# Substitutions in a nanobody directed at a GyrI-like protein

The target was a GyrI-like small molecule binding domain-containing protein from Micromonosporaceae.

Target sequence: MSESKHIAAVYFSASTPGALFAKAAEWCNANDGRYEIEAVQFEENIHGVAPDERYDLSLYFEPRK

Starting nanobody, numbered sequentially along the chain: EVQLVESGGGVVQPGRSLRLSCAASGFTLSDNIMSWVRQAPGKGLEWIGDIESSGIKIYNPSLKSLVTISRDDSTNTLYLQMNSLRAEDTAIYYCAKSDEPGSLDGDLWGKGTLVTVSS

Predicted structure:
Amino acid sequence: MSESKHIAAVYFSASTPGALFAKAAEWCNANDGRYEIEAVQFEENIHGVAPDERYDLSLYFEPRK
Amino acid sequence: EVQLVESGGGVVQPGRSLRLSCAASGFTLSDNIMSWVRQAPGKGLEWIGDIESSGIKIYNPSLKSLVTISRDDSTNTLYLQMNSLRAEDTAIYYCAKSDEPGSLDGDLWGKGTLVTVSS
């Protein structure tokens, strides 16, 4: 297997920022100890999206072995 | 018998789309983290993404805009949709059952399906 470092990202969407962060927290708690957070990106989408896609969160992490 | 069988590979022109399938038998896909991984000729393994049992999808950020992972629980089949294919997407594509999100350490792998993007 390659020893190459790689970054993974999990993506969440929700209609409010509160609902968005709740989803991310649930994922983080379920996977505690299995990742190292590298970055978090929050975005609001205002054109051409469904209400439940108004806010996006990208959680960038390096998986642990 | 527990196995994964990929299909849908072949020769495709640049700019086209292709959907790969991965049929699972002997276990339930939705109880597991399922992954897509590819290997270009002469290169190491490149992790594409996962779908978790919950339905949460995890992607290699460099590929996120080009691919979509989905799962059909009624047919126990995993899918990889690839769009705007380029020559550098030529690879053997594998599905795998994984123990950890974002990991290349799958414990069950298919034999792979070859995708050739040729102008």
């Amino acid at each position: 297997m390659s020893e190459s470092k790689h970054i993974a990202a999990v993506y969440f969407s929700a209609s409010t920022p509160g609902a968005l962060f709740a989803k991310a927290a649930e994922w983080c708690n379920a996977n505690d100890g299995r990742y190292e957070i590298e970055a978090v990106q929050f975005e609001e989408n205002i054109h051409g999206v469904a209400p439940d896609e108004r806010y996006d969160l990208s959680l960038y992490f390096e998986p642990r072995k | 018998e527990v196995q994964l069988v990929e299909s849908g590979g072949g020769v495709v022109q640049p700019g086209r789309s292709l959907r790969l399938s991965c049929a699972a038998s002997g276990f339930t896909l939705s109880d597991n983290i399922m992954s897509w991984v590819r290997q270009a000729p002469g290169k190491g393994l490149e992790w594409i993404g996962d779908i978790e049992s919950s339905g949460i999808k995890i992607y290699n950020p460099s590929l996120k805009s080009l691919v979509t992972i989905s799962r059909d629980d009624s047919t126990n089949t995993l899918y990889l949709q690839m769009n705007s294919l380029r020559a550098e997407d030529t690879a053997i594509y594998y599905c795998a059952k994984s123990d950890e999100p974002g990991s290349l350490d799958g414990d069950l792998w298919g034999k792979g399906t070859l995708v050739t993007v040729s102008s």

All structures and outcomes described here were computed rather than measured.

## 1. Mutant G102A

Gly102, in the binder's CDR3, made a backbone hydrogen bond to target His6. With alanine there, the mutant ranked level with the starting design and was not kept. Ala102 retained the bond and added packing against target Phe61 and Pro63, apparently without net benefit in this setting.

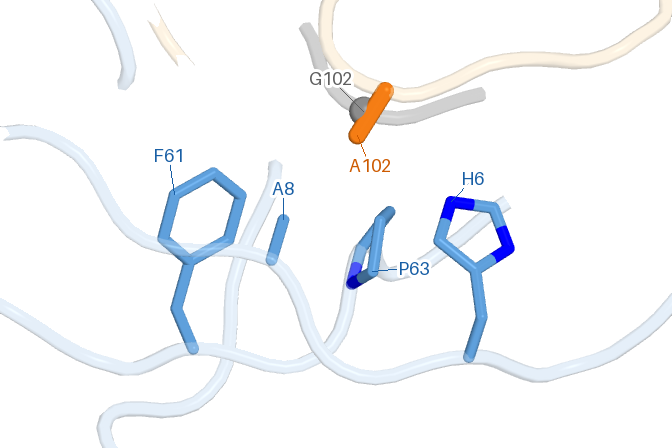
G102A beside target His6, Phe61 and Pro63, with the old residue gray, the new one orange and the target blue. The close-ups each come from a single predicted structure, whose polar contacts are dashed; some don't hold up in repeat predictions, and the text doesn't count them.

## 2. Mutant I58W

Tryptophan replaced CDR2 Ile58, which lay against target Val10, Trp27 and Phe61. The mutant was predicted to bind worse than the starting design. It could not be placed reliably on the target, so crowding of this hydrophobic patch by the indole ring is only a possible explanation.

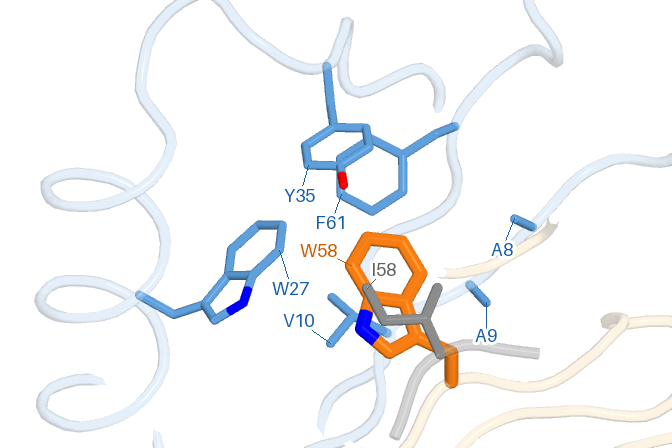
I58W with target Val10, Trp27 and Phe61.

## 3. Mutant I56T, D99E, P101I

Binder Ile56 (CDR2) and Pro101 (CDR3) both rested on target Trp27, while Asp99 (CDR3) grazed target Arg34. The triple mutant scored above the starting design and became the best design so far.

Thr56 stayed on target Trp27, Ile101 reached both Trp27 and Phe61, and Glu99 had no stable partner. Binder Glu52 also gained a hydrogen bond to target Asn31. Fuller coverage of the aromatic patch by isoleucine may have helped, but no substitution was tested alone.

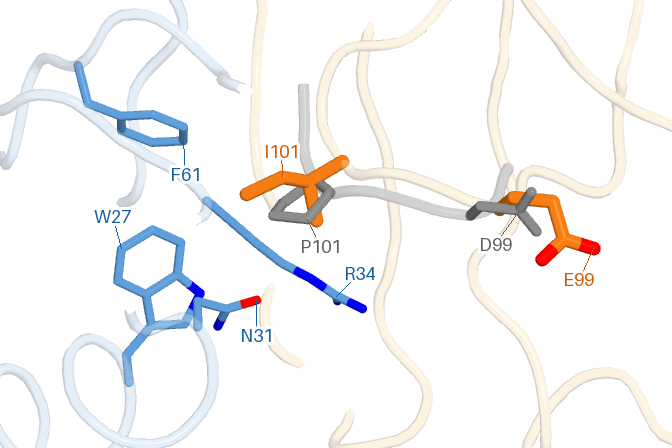
P101I and D99E with target Trp27, Asn31, Arg34 and Phe61.

## 4. Mutant D105N

Asp105 in CDR3, which made no lasting contact with the target, was changed to its neutral amide. The ranking was essentially unchanged, and mutant 3 was retained. Asn105 was equally unengaged, suggesting that the charge mattered little in this design.

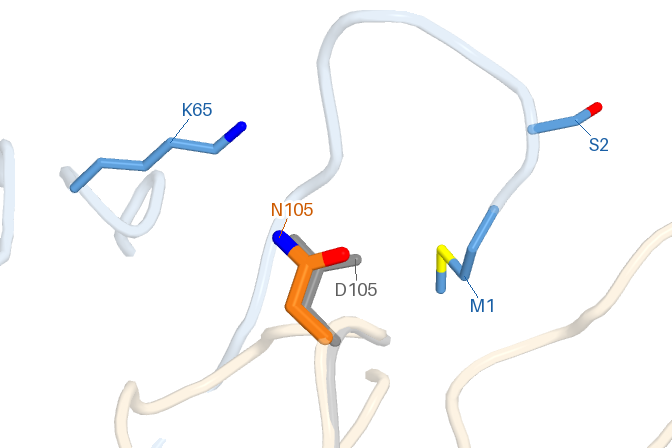
D105N with target Met1, Ser2 and Lys65.

## 5. Mutant E52S, T56I

In CDR2, Glu52 was hydrogen-bonded to Trp27 and Asn31 of a target helix, and Thr56 leaned on the same tryptophan. The double mutant ranked far worse than the best design so far. No dependable binding geometry emerged. Because the starting design had accommodated Ile56, shortening residue 52 was the likelier cause.

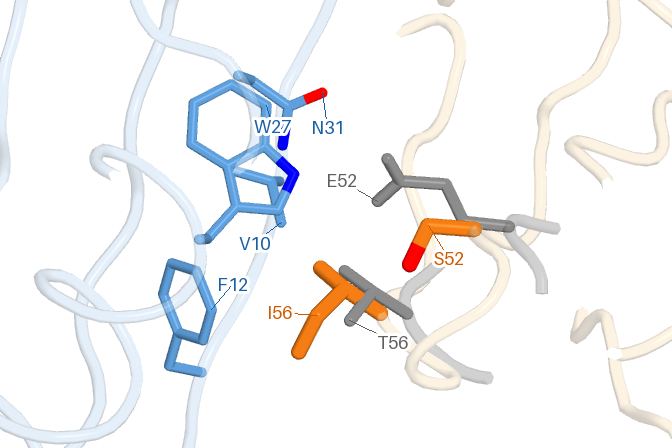
T56I and E52S with target Val10, Phe12, Trp27 and Asn31.

## 6. Mutant E52I

Binder Glu52, the hydrogen-bonding partner of target Trp27 and Asn31, was next replaced on its own. This mutant was inferior by the score to mutant 3. Ile52 only brushed those two residues. A hydrocarbon side chain cannot accept hydrogen bonds as a carboxylate does, which probably explained the decline.

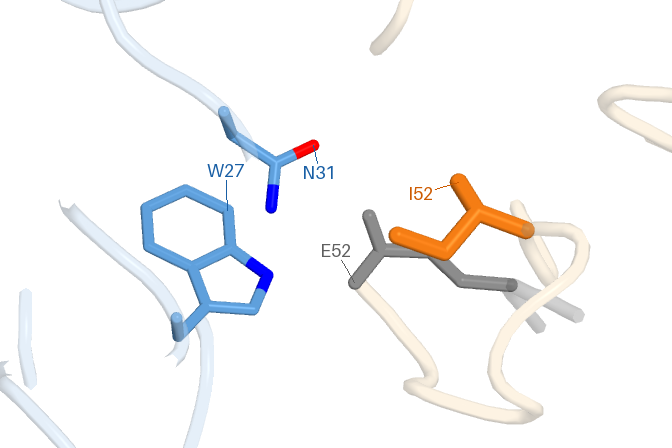
E52I with target Trp27 and Asn31.

## 7. Mutant G102A

Binder Gly102, bonded through its backbone to target His6, was again changed to alanine, now within mutant 3. The result was predicted to bind better and became the best design so far.

Ala102 kept the bond and set its methyl group against target Pro63. Binder Glu99 gained a backbone hydrogen bond to target Arg34, while binder Glu100 lost contact with target Lys65. Since G102A had been neutral earlier, its value evidently depended on the intervening substitutions, perhaps through the shape of CDR3.

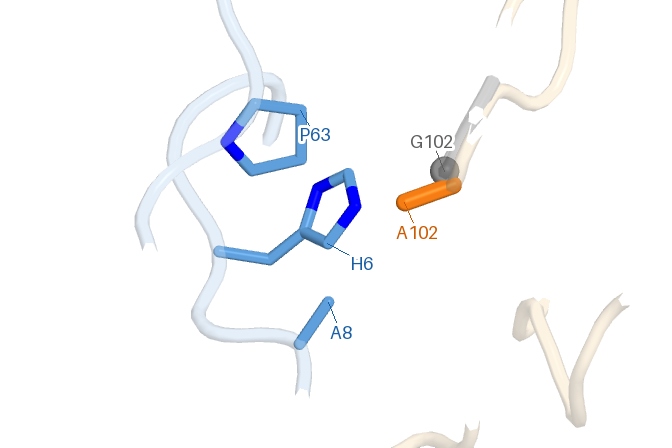
G102A with target His6, Ala8 and Pro63.

## 8. Mutant I58Y, Y59V

Binder Ile58 covered target Val10, Trp27 and Phe61. Its CDR2 neighbor Tyr59 paired backbone to backbone with target Ala9 and touched target Tyr11. Replacing both gave a mutant that scored below mutant 7.

Both positions kept their contacts, Tyr58 added a hydrogen bond to target Trp27, and binder Lys57 paired with the backbone of target Tyr11. However, binder Glu52 and Thr56 lost their interactions with Trp27, and framework Lys64 left Tyr11. These losses may have outweighed the gains.

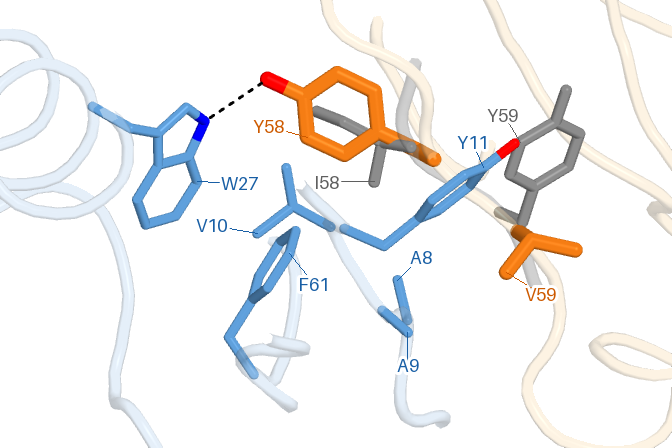
I58Y and Y59V with target Ala9, Val10, Tyr11, Trp27 and Phe61.

## 9. Mutant I58M, Y59R, E99R

The same CDR2 pair, lying along target Ala9 to Tyr11, was changed together with binder Glu99, which had a backbone bond to target Arg34. Predicted binding was far worse than for the best design so far.

Arg59 preserved the tyrosine's contacts, but Arg99 found no steady partner. Met58 no longer reached target Trp27, and binder Ile101 lost target Trp27 and Arg34. A loosened hold on that region was a plausible cause.

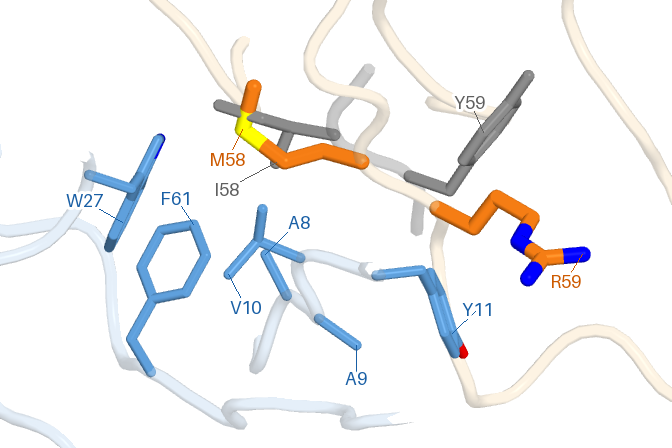
I58M and Y59R with target Ala9, Val10, Tyr11, Trp27 and Phe61.

## 10. Mutant E52T, Y59I, A102Y

Binder Glu52, Tyr59 and Ala102 made hydrogen bonds to target Trp27, Ala9 and His6, respectively. With all three replaced, the mutant scored far below mutant 7. Its position on the target was too uncertain for contacts to be read. Removal of the glutamate may have contributed, as mutant 6 suggested.

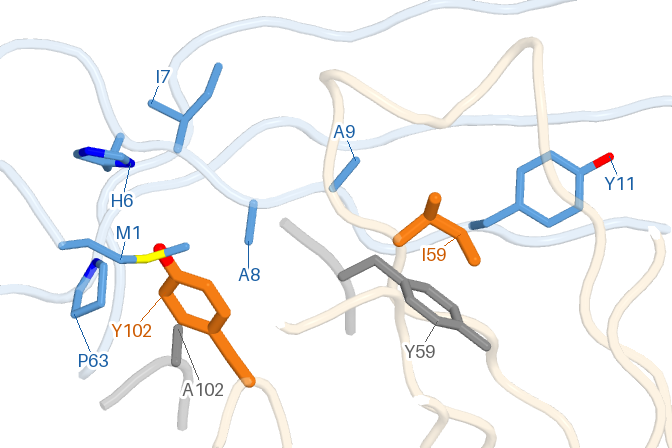
A102Y and Y59I with target His6, Ala9, Tyr11 and Pro63.

## 11. Mutant E100R, A102L, D105E

In CDR3, Glu100 skimmed target Arg34 and Arg64, Ala102 engaged target His6 and Pro63, and Asp105 by now formed a salt bridge with target Lys65. The mutant ranked worse than the best design so far.

Neither Arg100 nor Glu105 held a stable contact. Leu102 lay against target Ala8 and Pro63 without the His6 bond, and binder Glu99 and Ile101 both lost target Arg34. The bulkier leucine may have displaced the loop, although the other substitutions could also have done so.

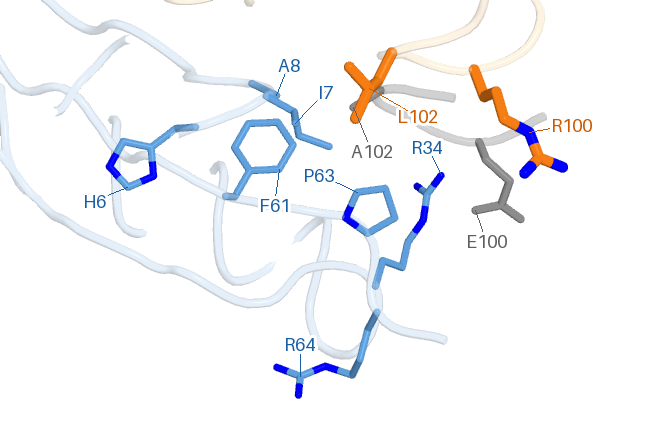
A102L and E100R with target His6, Ala8, Arg34, Pro63 and Arg64.

## 12. Mutant T56N, A102T

Binder Thr56, on target Trp27, became asparagine, and binder Ala102, beside target His6 and Pro63, became threonine. By the score, this pair was inferior to mutant 7.

Asn56 shifted to target Phe12, while Thr102 touched target Phe61 and Pro63 but lacked the His6 bond. Binder Ile101 exchanged target Trp27 and Arg34 for Tyr35, and binder Glu99 lost its backbone bond. CDR3 thus appeared less favorably seated.

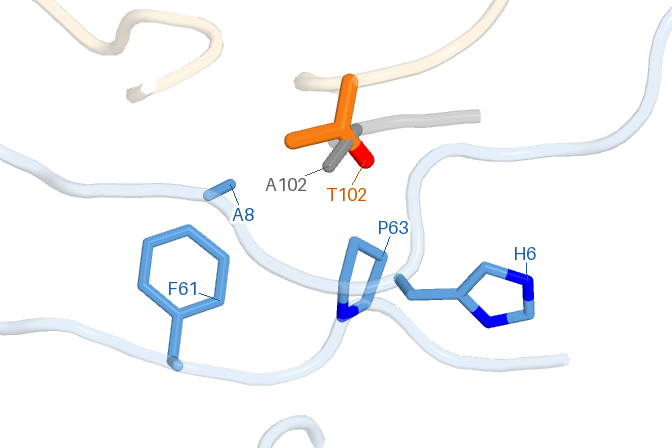
A102T with target His6, Ala8, Phe61 and Pro63.

## 13. Mutant I33M, Y59L

Ile33 in CDR1 had only a glancing contact with target Arg34, whereas binder Tyr59 was bonded to target Ala9 and rested on Tyr11. The double mutant ranked better than mutant 7 and was carried forward.

Met33 made no persistent contact, and Leu59 reproduced the tyrosine's interactions. Binder Lys57 gained a backbone bond with target Tyr11, extending the pairing along the target strand. That bond had also appeared in poorer mutants, so the contacts did not fully explain the improvement.

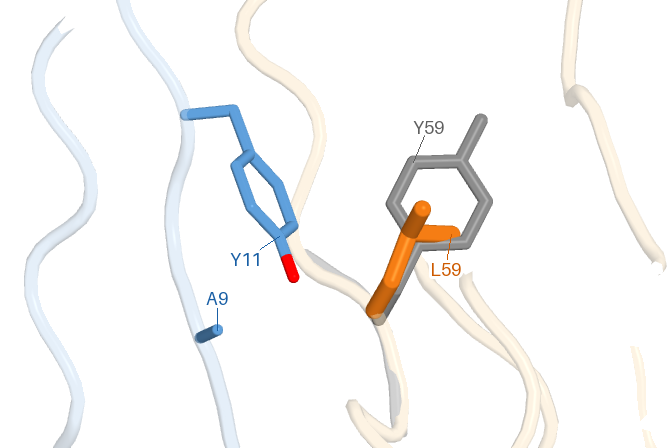
Y59L with target Ala9 and Tyr11.

## 14. Mutant I101V, A102F

Binder Ile101, spanning target Trp27, Arg34 and Phe61, was shortened, and binder Ala102, at target His6 and Pro63, was enlarged. The mutant was predicted to bind far worse than mutant 13.

Val101 touched only target Tyr35 and Phe61, and Phe102 kept its neighbors but lost the hydrogen bond. The links from binder Glu99 and Asp105 to target Arg34 and Lys65 also disappeared, suggesting a poorer fit across CDR3.

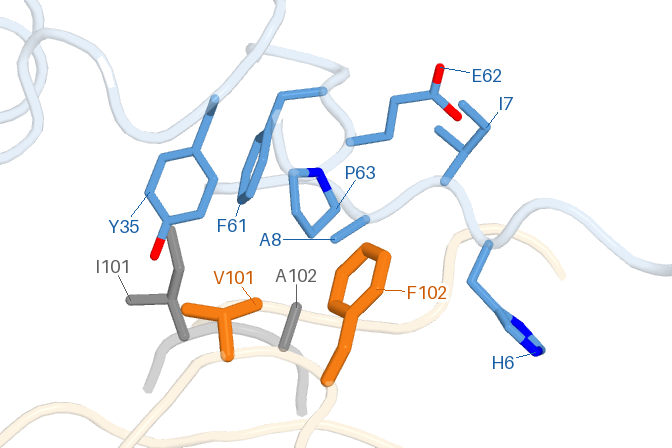
I101V and A102F with target His6, Tyr35, Phe61 and Pro63.

## 15. Mutant K57P, L59Y

CDR2 residues Lys57 and Leu59 paired with the target backbone at Tyr11 and Ala9. Their replacement scored about the same as the best design so far and was not adopted.

Pro57, having no amide hydrogen, lost its bond, while Tyr59 kept the pairing with Ala9. Binder Glu52 regained target Asn31, and several packing contacts shifted. The Tyr11 bond therefore seemed dispensable, or its loss was offset.

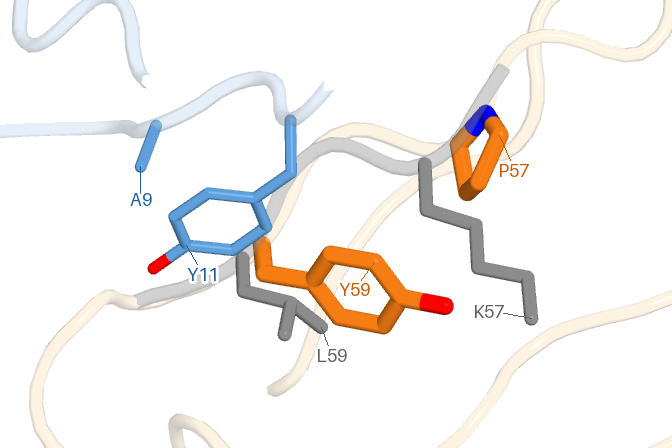
L59Y and K57P with target Ala9 and Tyr11.

## 16. Mutant T56F, K57L

Hydrophobic residues replaced binder Thr56, which touched target Trp27, and binder Lys57, which paired with target Tyr11. The mutant ranked alongside mutant 13, which was retained.

Phe56 spread over target Phe12, Lys23, Glu26 and Trp27, and Leu57 preserved the backbone bond. The contacts did not reveal why the broader packing brought no advantage.

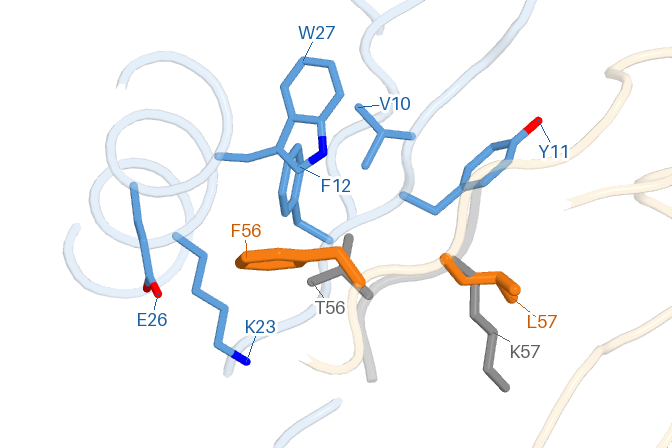
T56F and K57L with target Tyr11, Phe12, Lys23, Glu26 and Trp27.

## 17. Mutant E52Y, A102V, D105I

Binder Glu52 and Ala102 were hydrogen-bonded to target Trp27 and His6, and binder Asp105 formed the salt bridge to target Lys65. Substituting all three left the mutant far inferior by the score to mutant 13. No reliable complex was obtained. Removing two interacting carboxylates was a reasonable, though unconfirmed, explanation.

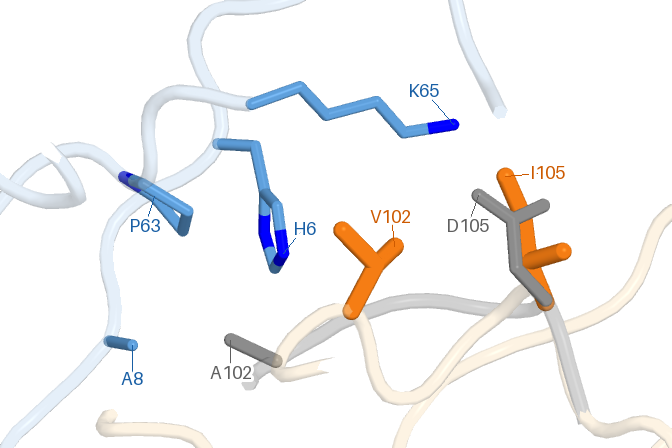
A102V and D105I, overlaid on the earlier design's pose, with target His6, Ala8, Pro63 and Lys65.

## 18. Mutant E52L, I58V

Leucine replaced binder Glu52, the partner of target Trp27, and valine replaced binder Ile58, then resting on target Val10 and Phe61. The mutant scored far below the best design so far.

Val58 kept both contacts, but Leu52 scarcely reached Trp27, and binder Glu99 and Ile101 lost target Arg34. The missing carboxylate was again the likely problem, although the valine may have added to it.

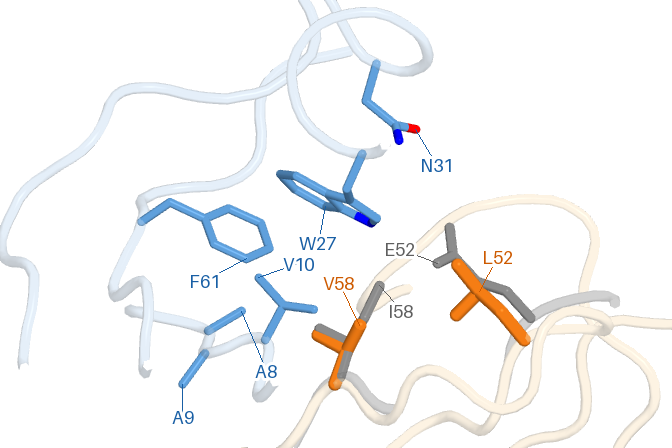
I58V and E52L with target Val10, Trp27, Asn31 and Phe61.

## The resulting design and the target's preferences

Mutant 13 was the best overall, carrying I33M, I56T, Y59L, D99E, P101I and G102A. It ranked far better than the starting design, and its interface was predicted with moderate confidence.

Final sequence: EVQLVESGGGVVQPGRSLRLSCAASGFTLSDNMMSWVRQAPGKGLEWIGDIESSGTKILNPSLKSLVTISRDDSTNTLYLQMNSLRAEDTAIYYCAKSEEIASLDGDLWGKGTLVTVSS

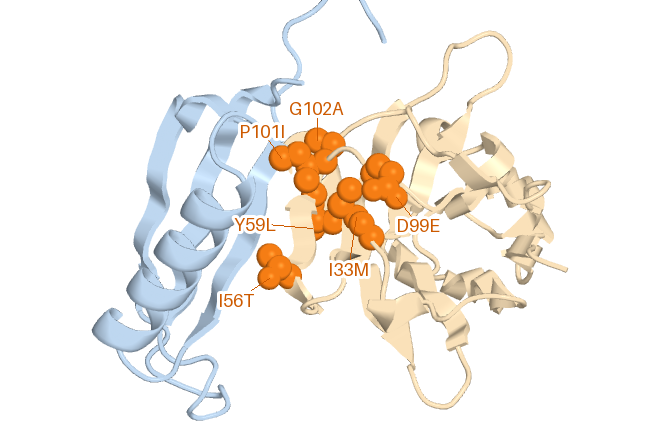
The final complex, with the target pale blue, the binder pale orange and side chains that differ from the start as orange spheres.

The predictions favored a binder that paired CDR2 with the target strand at Ala9 and Tyr11 and covered the hydrophobic patch of target Val10, Trp27 and Phe61. Framework Trp47, Pro61 and Lys64 added packing along the strand and the adjoining loop. Binder positions 58 and 101 were well served by isoleucine, and position 59 by leucine or tyrosine, while 56 and 57 tolerated some variety.

Among polar interactions, the predictions most clearly favored binder Glu52, accepting a hydrogen bond from target Trp27. Every mutant lacking it ranked worse, although only E52I isolated the effect. In CDR3, alanine at 102 suited target His6 and Pro63 once Thr56, Glu99 and Ile101 were present, with binder Glu99 and Asp105 engaging target Arg34 and Lys65.

The predictions disfavored replacing Glu52, putting large aromatics at binder position 58, and exceeding alanine's size at 102, although those larger residues at 102 were only tested in combinations. Extra contacts alone did not reliably improve the ranking.